# A minibinder at the surface of a GNAT acetyltransferase

The target was an acetyltransferase (GNAT) family protein from Flavobacteriaceae: MKFLERNTLSQIEKEQIIGLWNREYPQNLRYEKPEQFEAYLNGLKDQYHILIVDDNENIIGWYFDFIREEERWFAAIIDSEFQGKGLGTNLLNLARKQRKELNGWVIPSADYVKCNGSPYRSPLEFYKKNGFEIYNDVKLETDKIRAIKIKWSSE

The starting design was a minibinder of 90 residues: MRRRLTPEERRERLRELAREALEEFRELAREEYGSDDPREAFEENEDAFAFVLFEWAIRYEEKRRRVPTPFPFYSYSEVLEALKEVLAEQ

Predicted complex (target, then binder):
Amino acid sequence: MKFLERNTLSQIEKEQIIGLWNREYPQNLRYEKPEQFEAYLNGLKDQYHILIVDDNENIIGWYFDFIREEERWFAAIIDSEFQGKGLGTNLLNLARKQRKELNGWVIPSADYVKCNGSPYRSPLEFYKKNGFEIYNDVKLETDKIRAIKIKWSSE
Amino acid sequence: MRRRLTPEERRERLRELAREALEEFRELAREEYGSDDPREAFEENEDAFAFVLFEWAIRYEEKRRRVPTPFPFYSYSEVLEALKEVLAEQ
Repeated sequence: MKFLERNTLSQIEKEQIIGLWNREYPQNLRYEKPEQFEAYLNGLKDQYHILIVDDNENIIGWYFDFIREEERWFAAIIDSEFQGKGLGTNLLNLARKQRKELNGWVIPSADYVKCNGSPYRSPLEFYKKNGFEIYNDVKLETDKIRAIKIKWSSE
Repeated sequence: MRRRLTPEERRERLRELAREALEEFRELAREEYGSDDPREAFEENEDAFAFVLFEWAIRYEEKRRRVPTPFPFYSYSEVLEALKEVLAEQ
């Protein structure tokens, strides 16, 4: 397993990340075309990425963060076949070395399914164990998903 | 709580965004395709124009919601339909 840092993503890396996203997130959040993902990335200010790659150079984890309105925001995905091995904690520890705060959205419920029909499992308890504050009253409510705010600060 | 848009409201939103982006479409046509006609350039490469409208839609939705949203809000077919309609008005 290798952790690779990037300020920009290559075309191959983007393709693999889209695949990872479409496998692991709720099916209604899927990217249909690379242009959707590239348009999103193109709008990110001061973006930073960490990739987790296996021995075959497959991307099995992705963390990114960026600035929006003076706040540092992030998201992360780890392939479910590689979860439970401390990779998520290691990923956050690496990312947090360079940051004073991280803001994010987390789906707290089990109401969504992945493209393969299995349930999407909330990472809420993982972030709680990793020192994130949970803001149940700060909600993202959209046609596609409902999420709540989380935040970590170095103090 | 934000109100859901009907399919018709979604289409009109995208058309409004495409009209606001017309100068960027003209620049894209001139710079990348050597054309003064963005409809002509769009017919040669729909994906390049879709990329621009996705950017406009993302900025609009994030501004309206006041938070980042890292997932596609509009489908590819919705974006292409709006582009076809708006560029035909030119």

The site had three main parts. A target helix carrying Glu35, Ala39 and Asn42 lay against the binder's third helix. A largely hydrophobic patch, including target Trp21, Leu29, Tyr31, Trp73 and Trp105, received the binder loop from Val67 to Tyr74. The target segment from Leu140 to Ile145 met that loop, the end of the third helix and the binder's N-terminus.

All structures were computed, and effects on binding were estimated from those models rather than measured. Each trial made one substitution in the working design, the best design up to that point.

## The binder loop and its flanking helices

Trial 1, E62L, replaced a third-helix glutamate that formed a salt bridge with target Arg68. The substitution was predicted to diminish binding. Leucine packed against Arg68 and made a backbone hydrogen bond to it, while several other contacts shifted, including the loss of a hydrogen bond from binder Pro68 to target Trp105. Nonpolar packing probably could not make up for the charge pair.

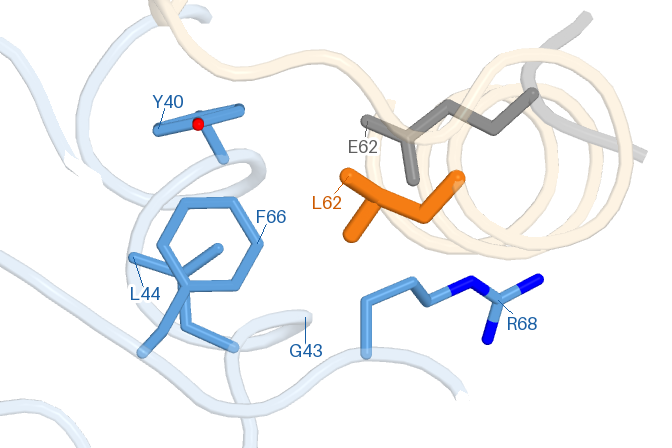
E62L, with the old side chain in gray, the new one in orange and target residues, including Tyr40, Phe66 and Arg68, in blue. Dashes in these pictures mark polar contacts in a single prediction; the text follows the consensus of the predictions, so the two can differ.

In trial 2, Y74G removed the side chain from a loop residue that made a backbone hydrogen bond to target Gln36. The variant ranked lower. Glycine only grazed target Gln36 and Lys144, and the bond was gone. Even a backbone contact can depend on the side chain, and glycine's flexibility may have loosened this stretch.

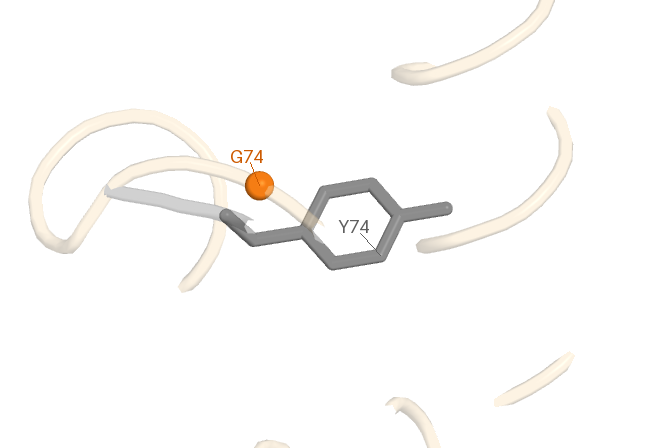
Y74G, with no target residue near enough to be drawn.

Binder Phe71 rested against target Leu29, Thr142, Lys144 and Ile145, and trial 3 tested F71I. Predicted binding was essentially unchanged, so phenylalanine stayed. Isoleucine kept only the contacts with Leu29 and Ile145, suggesting that these hydrophobic partners mattered most and that a ring was optional.

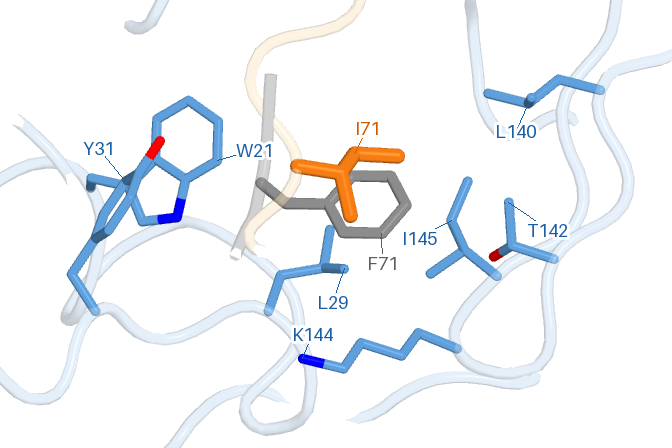
F71I among target residues including Trp21, Leu29, Tyr31 and Ile145.

Trial 4, F71R, put arginine among the same neighbors. This was expected to reduce affinity sharply. The binder could not be placed reliably on the target, leaving no new contacts to interpret. A plausible cause was the cost of burying a charge beside hydrophobic side chains.

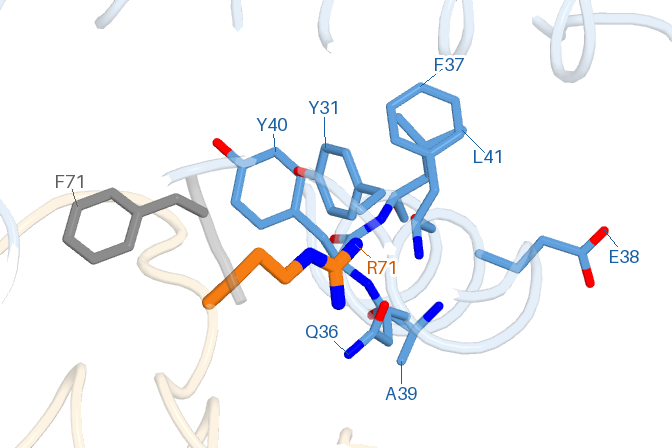
F71R laid onto the earlier design's pose, with target Tyr31 and Gln36 through Leu41.

Trial 5 made P72W, where proline lay against target Tyr31 and formed a backbone hydrogen bond to target Lys144. The variant ranked far lower, and its modelled position was uncertain. Proline is compact and restricts the backbone, so tryptophan may have crowded the site, altered the loop's shape, or both.

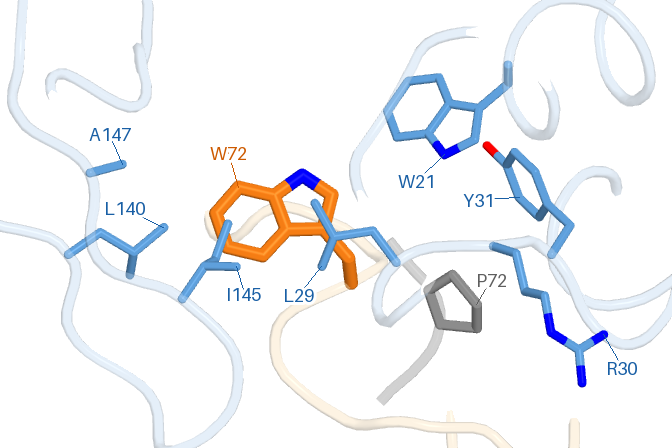
P72W with target residues including Trp21, Leu29, Tyr31 and Ile145.

In the binder's fourth helix, Tyr76 made a backbone hydrogen bond to target Glu32 and leaned on target Lys33. Trial 6, Y76K, was expected to give a much weaker binder. No dependable arrangement of the complex emerged. Losing the ring and placing a positive charge beside Lys33 could both have contributed.

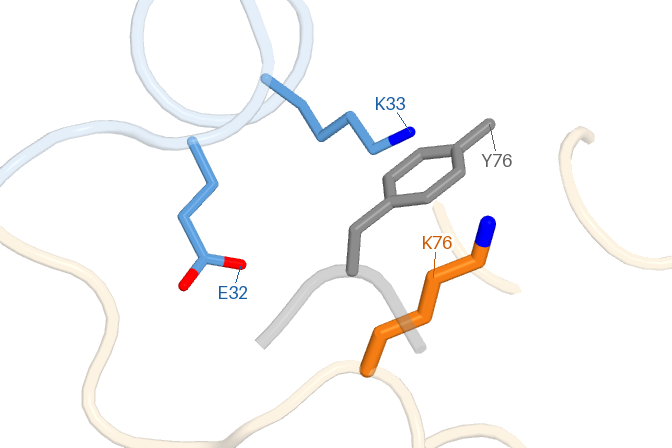
Y76K beside target Glu32 and Lys33.

Trial 7, F71Y, added a hydroxyl to the ring that touched target Leu29, Thr142, Lys144 and Ile145. It ranked about level with the working design and was not adopted. Tyrosine retained those contacts and added a hydrogen bond to Thr142, whose benefit may have been offset by taking the hydroxyl out of water.

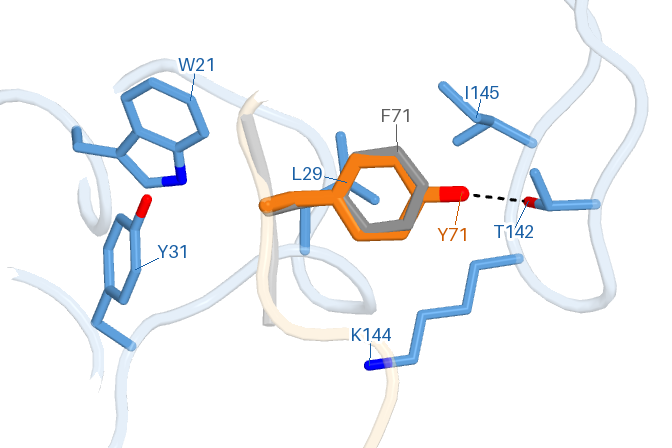
F71Y with target residues including Leu29, Thr142, Lys144 and Ile145.

With Y76W, trial 8 enlarged the aromatic residue next to target Glu32 and Lys33. The substitution was expected to hurt. Tryptophan kept the backbone hydrogen bond and spread across target Glu32, Lys33, Glu35 and Gln36. These broader contacts did not explain the decline.

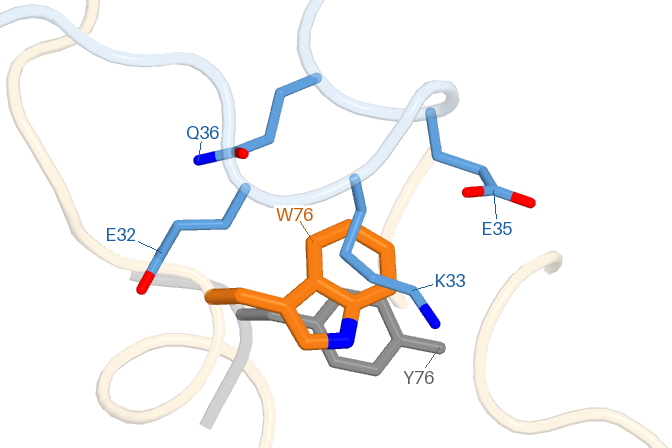
Y76W with target Glu32, Lys33, Glu35 and Gln36.

## Around target Thr142 and Arg68

Trial 9, still made on the starting design, was R65Y, at a third-helix arginine that touched target Thr142. It was predicted to boost binding and entered the working design. Tyrosine reached target Leu140 as well as Thr142. Elsewhere, binder Arg4 gained a hydrogen bond to the backbone of target Asp143, and binder Pro70 met target Phe64. The ring probably offered Leu140 a better nonpolar surface than the flexible, charged arginine had.

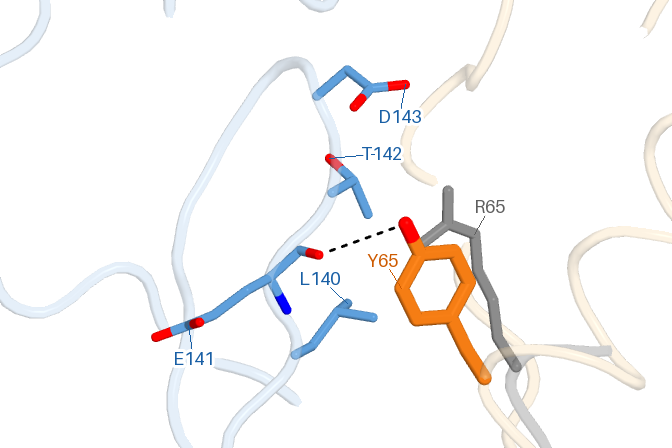
R65Y alongside target Leu140, Glu141, Thr142 and Asp143.

Binder Phe73 also lay against target Thr142, and trial 10 introduced F73W. Expected affinity held steady, and phenylalanine was retained. Tryptophan touched the same threonine, so the larger ring apparently added little. Other contacts came and went, among them the hydrogen bond from binder Pro68 to target Trp105, which was lost without an overall penalty.

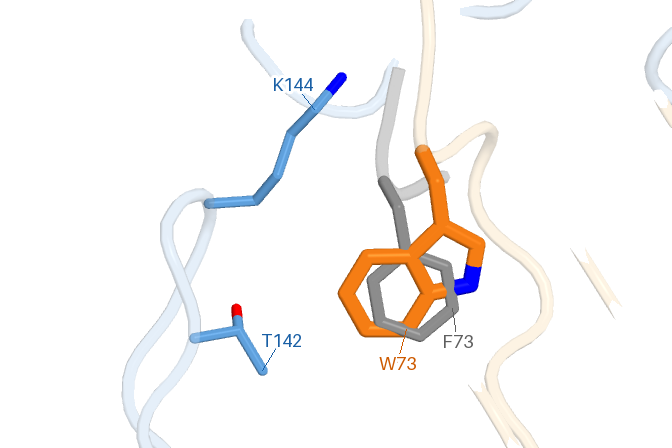
F73W near target Thr142 and Lys144.

Trial 11, E62Q, swapped the glutamate paired with target Arg68 for a neutral residue of similar shape. The result was expected to be a weaker binder. Glutamine made only a backbone hydrogen bond to Arg68. Binder Tyr65 also lost target Leu140, and binder Pro68 lost its bond to target Trp105. With both leucine and glutamine falling short, the negative charge seemed to be the useful feature.

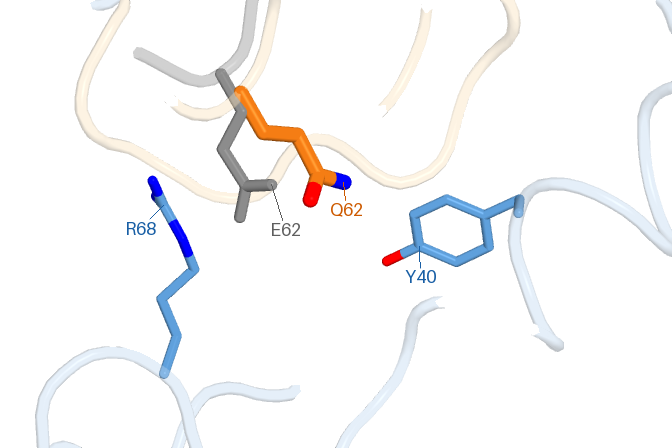
E62Q with target Tyr40 and Arg68.

## Along the target helix

Trial 12 made F51Y, where the binder's ring covered target Glu35, Glu38, Ala39 and Asn42. The variant ranked higher and became the working design, now carrying Tyr51 and Tyr65. Tyr51 still packed against the first three residues and hydrogen-bonded to Asn42, while binder Glu55 gave up its own bond to that asparagine. A ring with a polar tip probably suited this partly polar surface.

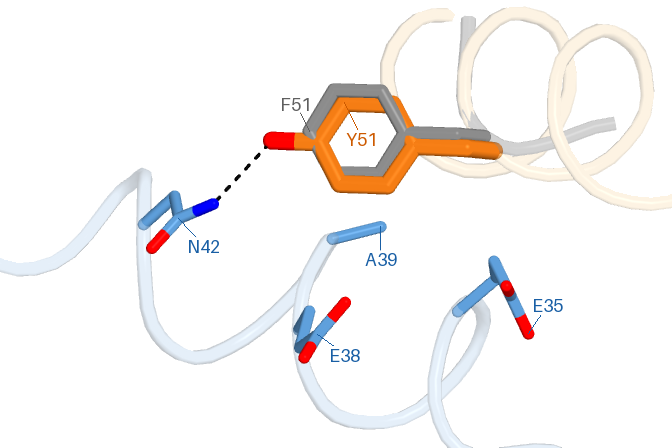
F51Y against target Glu35, Glu38, Ala39 and Asn42.

One helical turn away, binder Asp47 formed a salt bridge with target Lys33 but also touched the like-charged target Glu35. Trial 13, D47Y, was predicted to diminish binding and was set aside. Tyrosine packed against both residues. The lost salt bridge had apparently been worth more than the relief from repulsion.

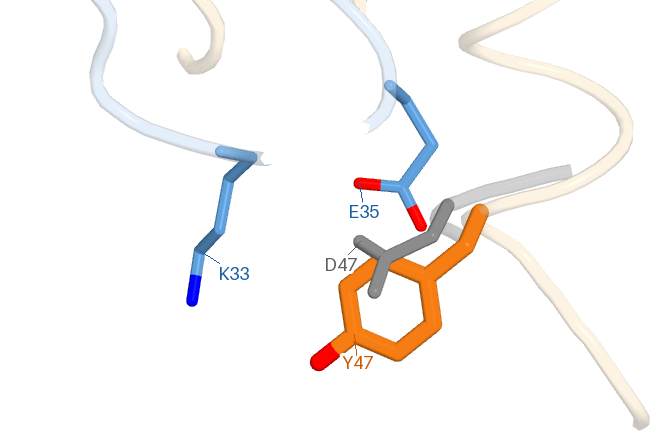
D47Y beside target Lys33 and Glu35.

## The target's Thr142 loop and Trp105

Trial 14, F73L, exchanged the ring resting on target Thr142 for a smaller aliphatic side chain. It ranked lower. Leucine made a backbone hydrogen bond to target Lys144 but no longer packed against Thr142, and binder Thr69 lost contact with target Leu140. Since tryptophan had been tolerated, reaching Thr142 probably called for a broad aromatic side chain.

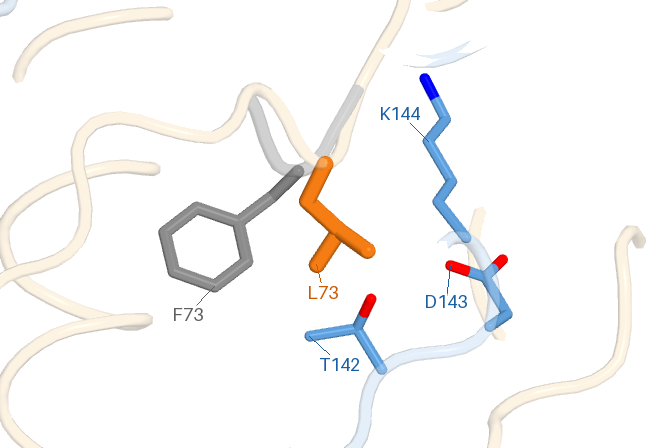
F73L with target Thr142, Asp143 and Lys144.

In the working design, binder Arg4 sat near another positive charge, target Arg146. Trial 15 tested R4Q, which was expected to hurt considerably. Glutamine hydrogen-bonded to the backbone of target Thr142 and touched both it and Asp143, so the local contacts did not account for the drop. Farther away, binder Pro72 gained a backbone hydrogen bond to target Lys144, while binder Phe71 and Phe73 lost target Tyr25 and Thr142, respectively. The effect may therefore have been indirect, through the seating of the binder loop.

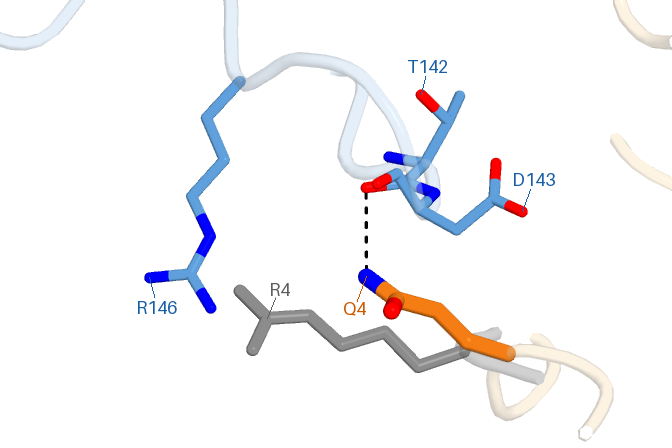
R4Q near target Thr142, Asp143 and Arg146.

Trial 16, V67T, changed a loop valine that touched target Trp73 and Trp105. The substitution was expected to enhance affinity and was kept. Threonine no longer packed against Trp73, but it stayed against Trp105 and formed a hydrogen bond with it. Threonine resembles valine with a hydroxyl in place of one methyl group, which likely allowed a polar contact without extra bulk.

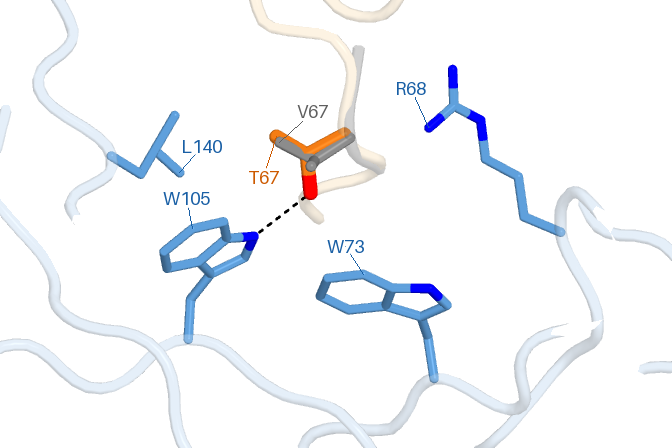
V67T with target Arg68, Trp73, Trp105 and Leu140.

## The whole interface

The best design combined R65Y, F51Y and V67T. It ranked far higher than the start, and its interface was predicted with confidence.

Its sequence was: MRRRLTPEERRERLRELAREALEEFRELAREEYGSDDPREAFEENEDAFAYVLFEWAIRYEEKRYRTPTPFPFYSYSEVLEALKEVLAEQ

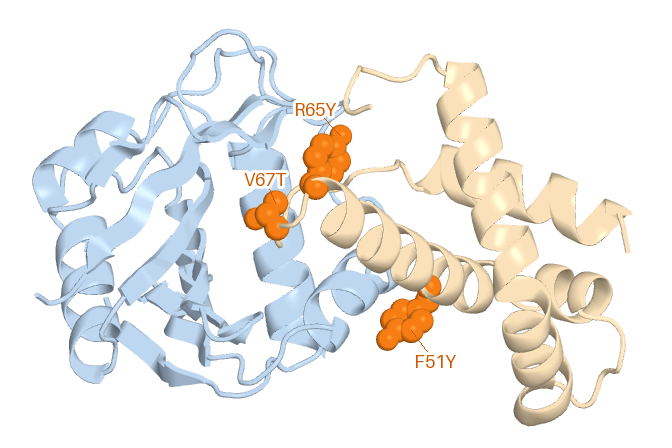
The final complex, with the target in pale blue, the binder in pale orange and the side chains that differ from the start as orange spheres.

The predictions favored a proline-rich binder loop spread over the target's hydrophobic patch. Binder Pro68 lay against target Phe66, Arg68 and Trp73, binder Pro70 against target Trp21, Tyr40 and Phe64, and binder Pro72 against target Leu29 and Tyr31, although only Pro72 was tested. Within the loop, position 71 accepted a large, uncharged hydrophobic residue, position 73 preferred an aromatic ring, and position 67 benefited from a small hydrogen-bonding side chain facing target Trp105.

Around the loop, the models favored tyrosine at binder positions 51, 65 and 76, and arginine at position 4, which finally lay against target Asp143. They also preferred acidic residues at binder positions 47 and 62, though the salt bridge from Glu62 was not evident in the final model. The changes to avoid were a positive charge at 71 or 76, tryptophan at 72 or 76, glycine at 74, leucine at 73, and removal of the charge at 4, 47 or 62.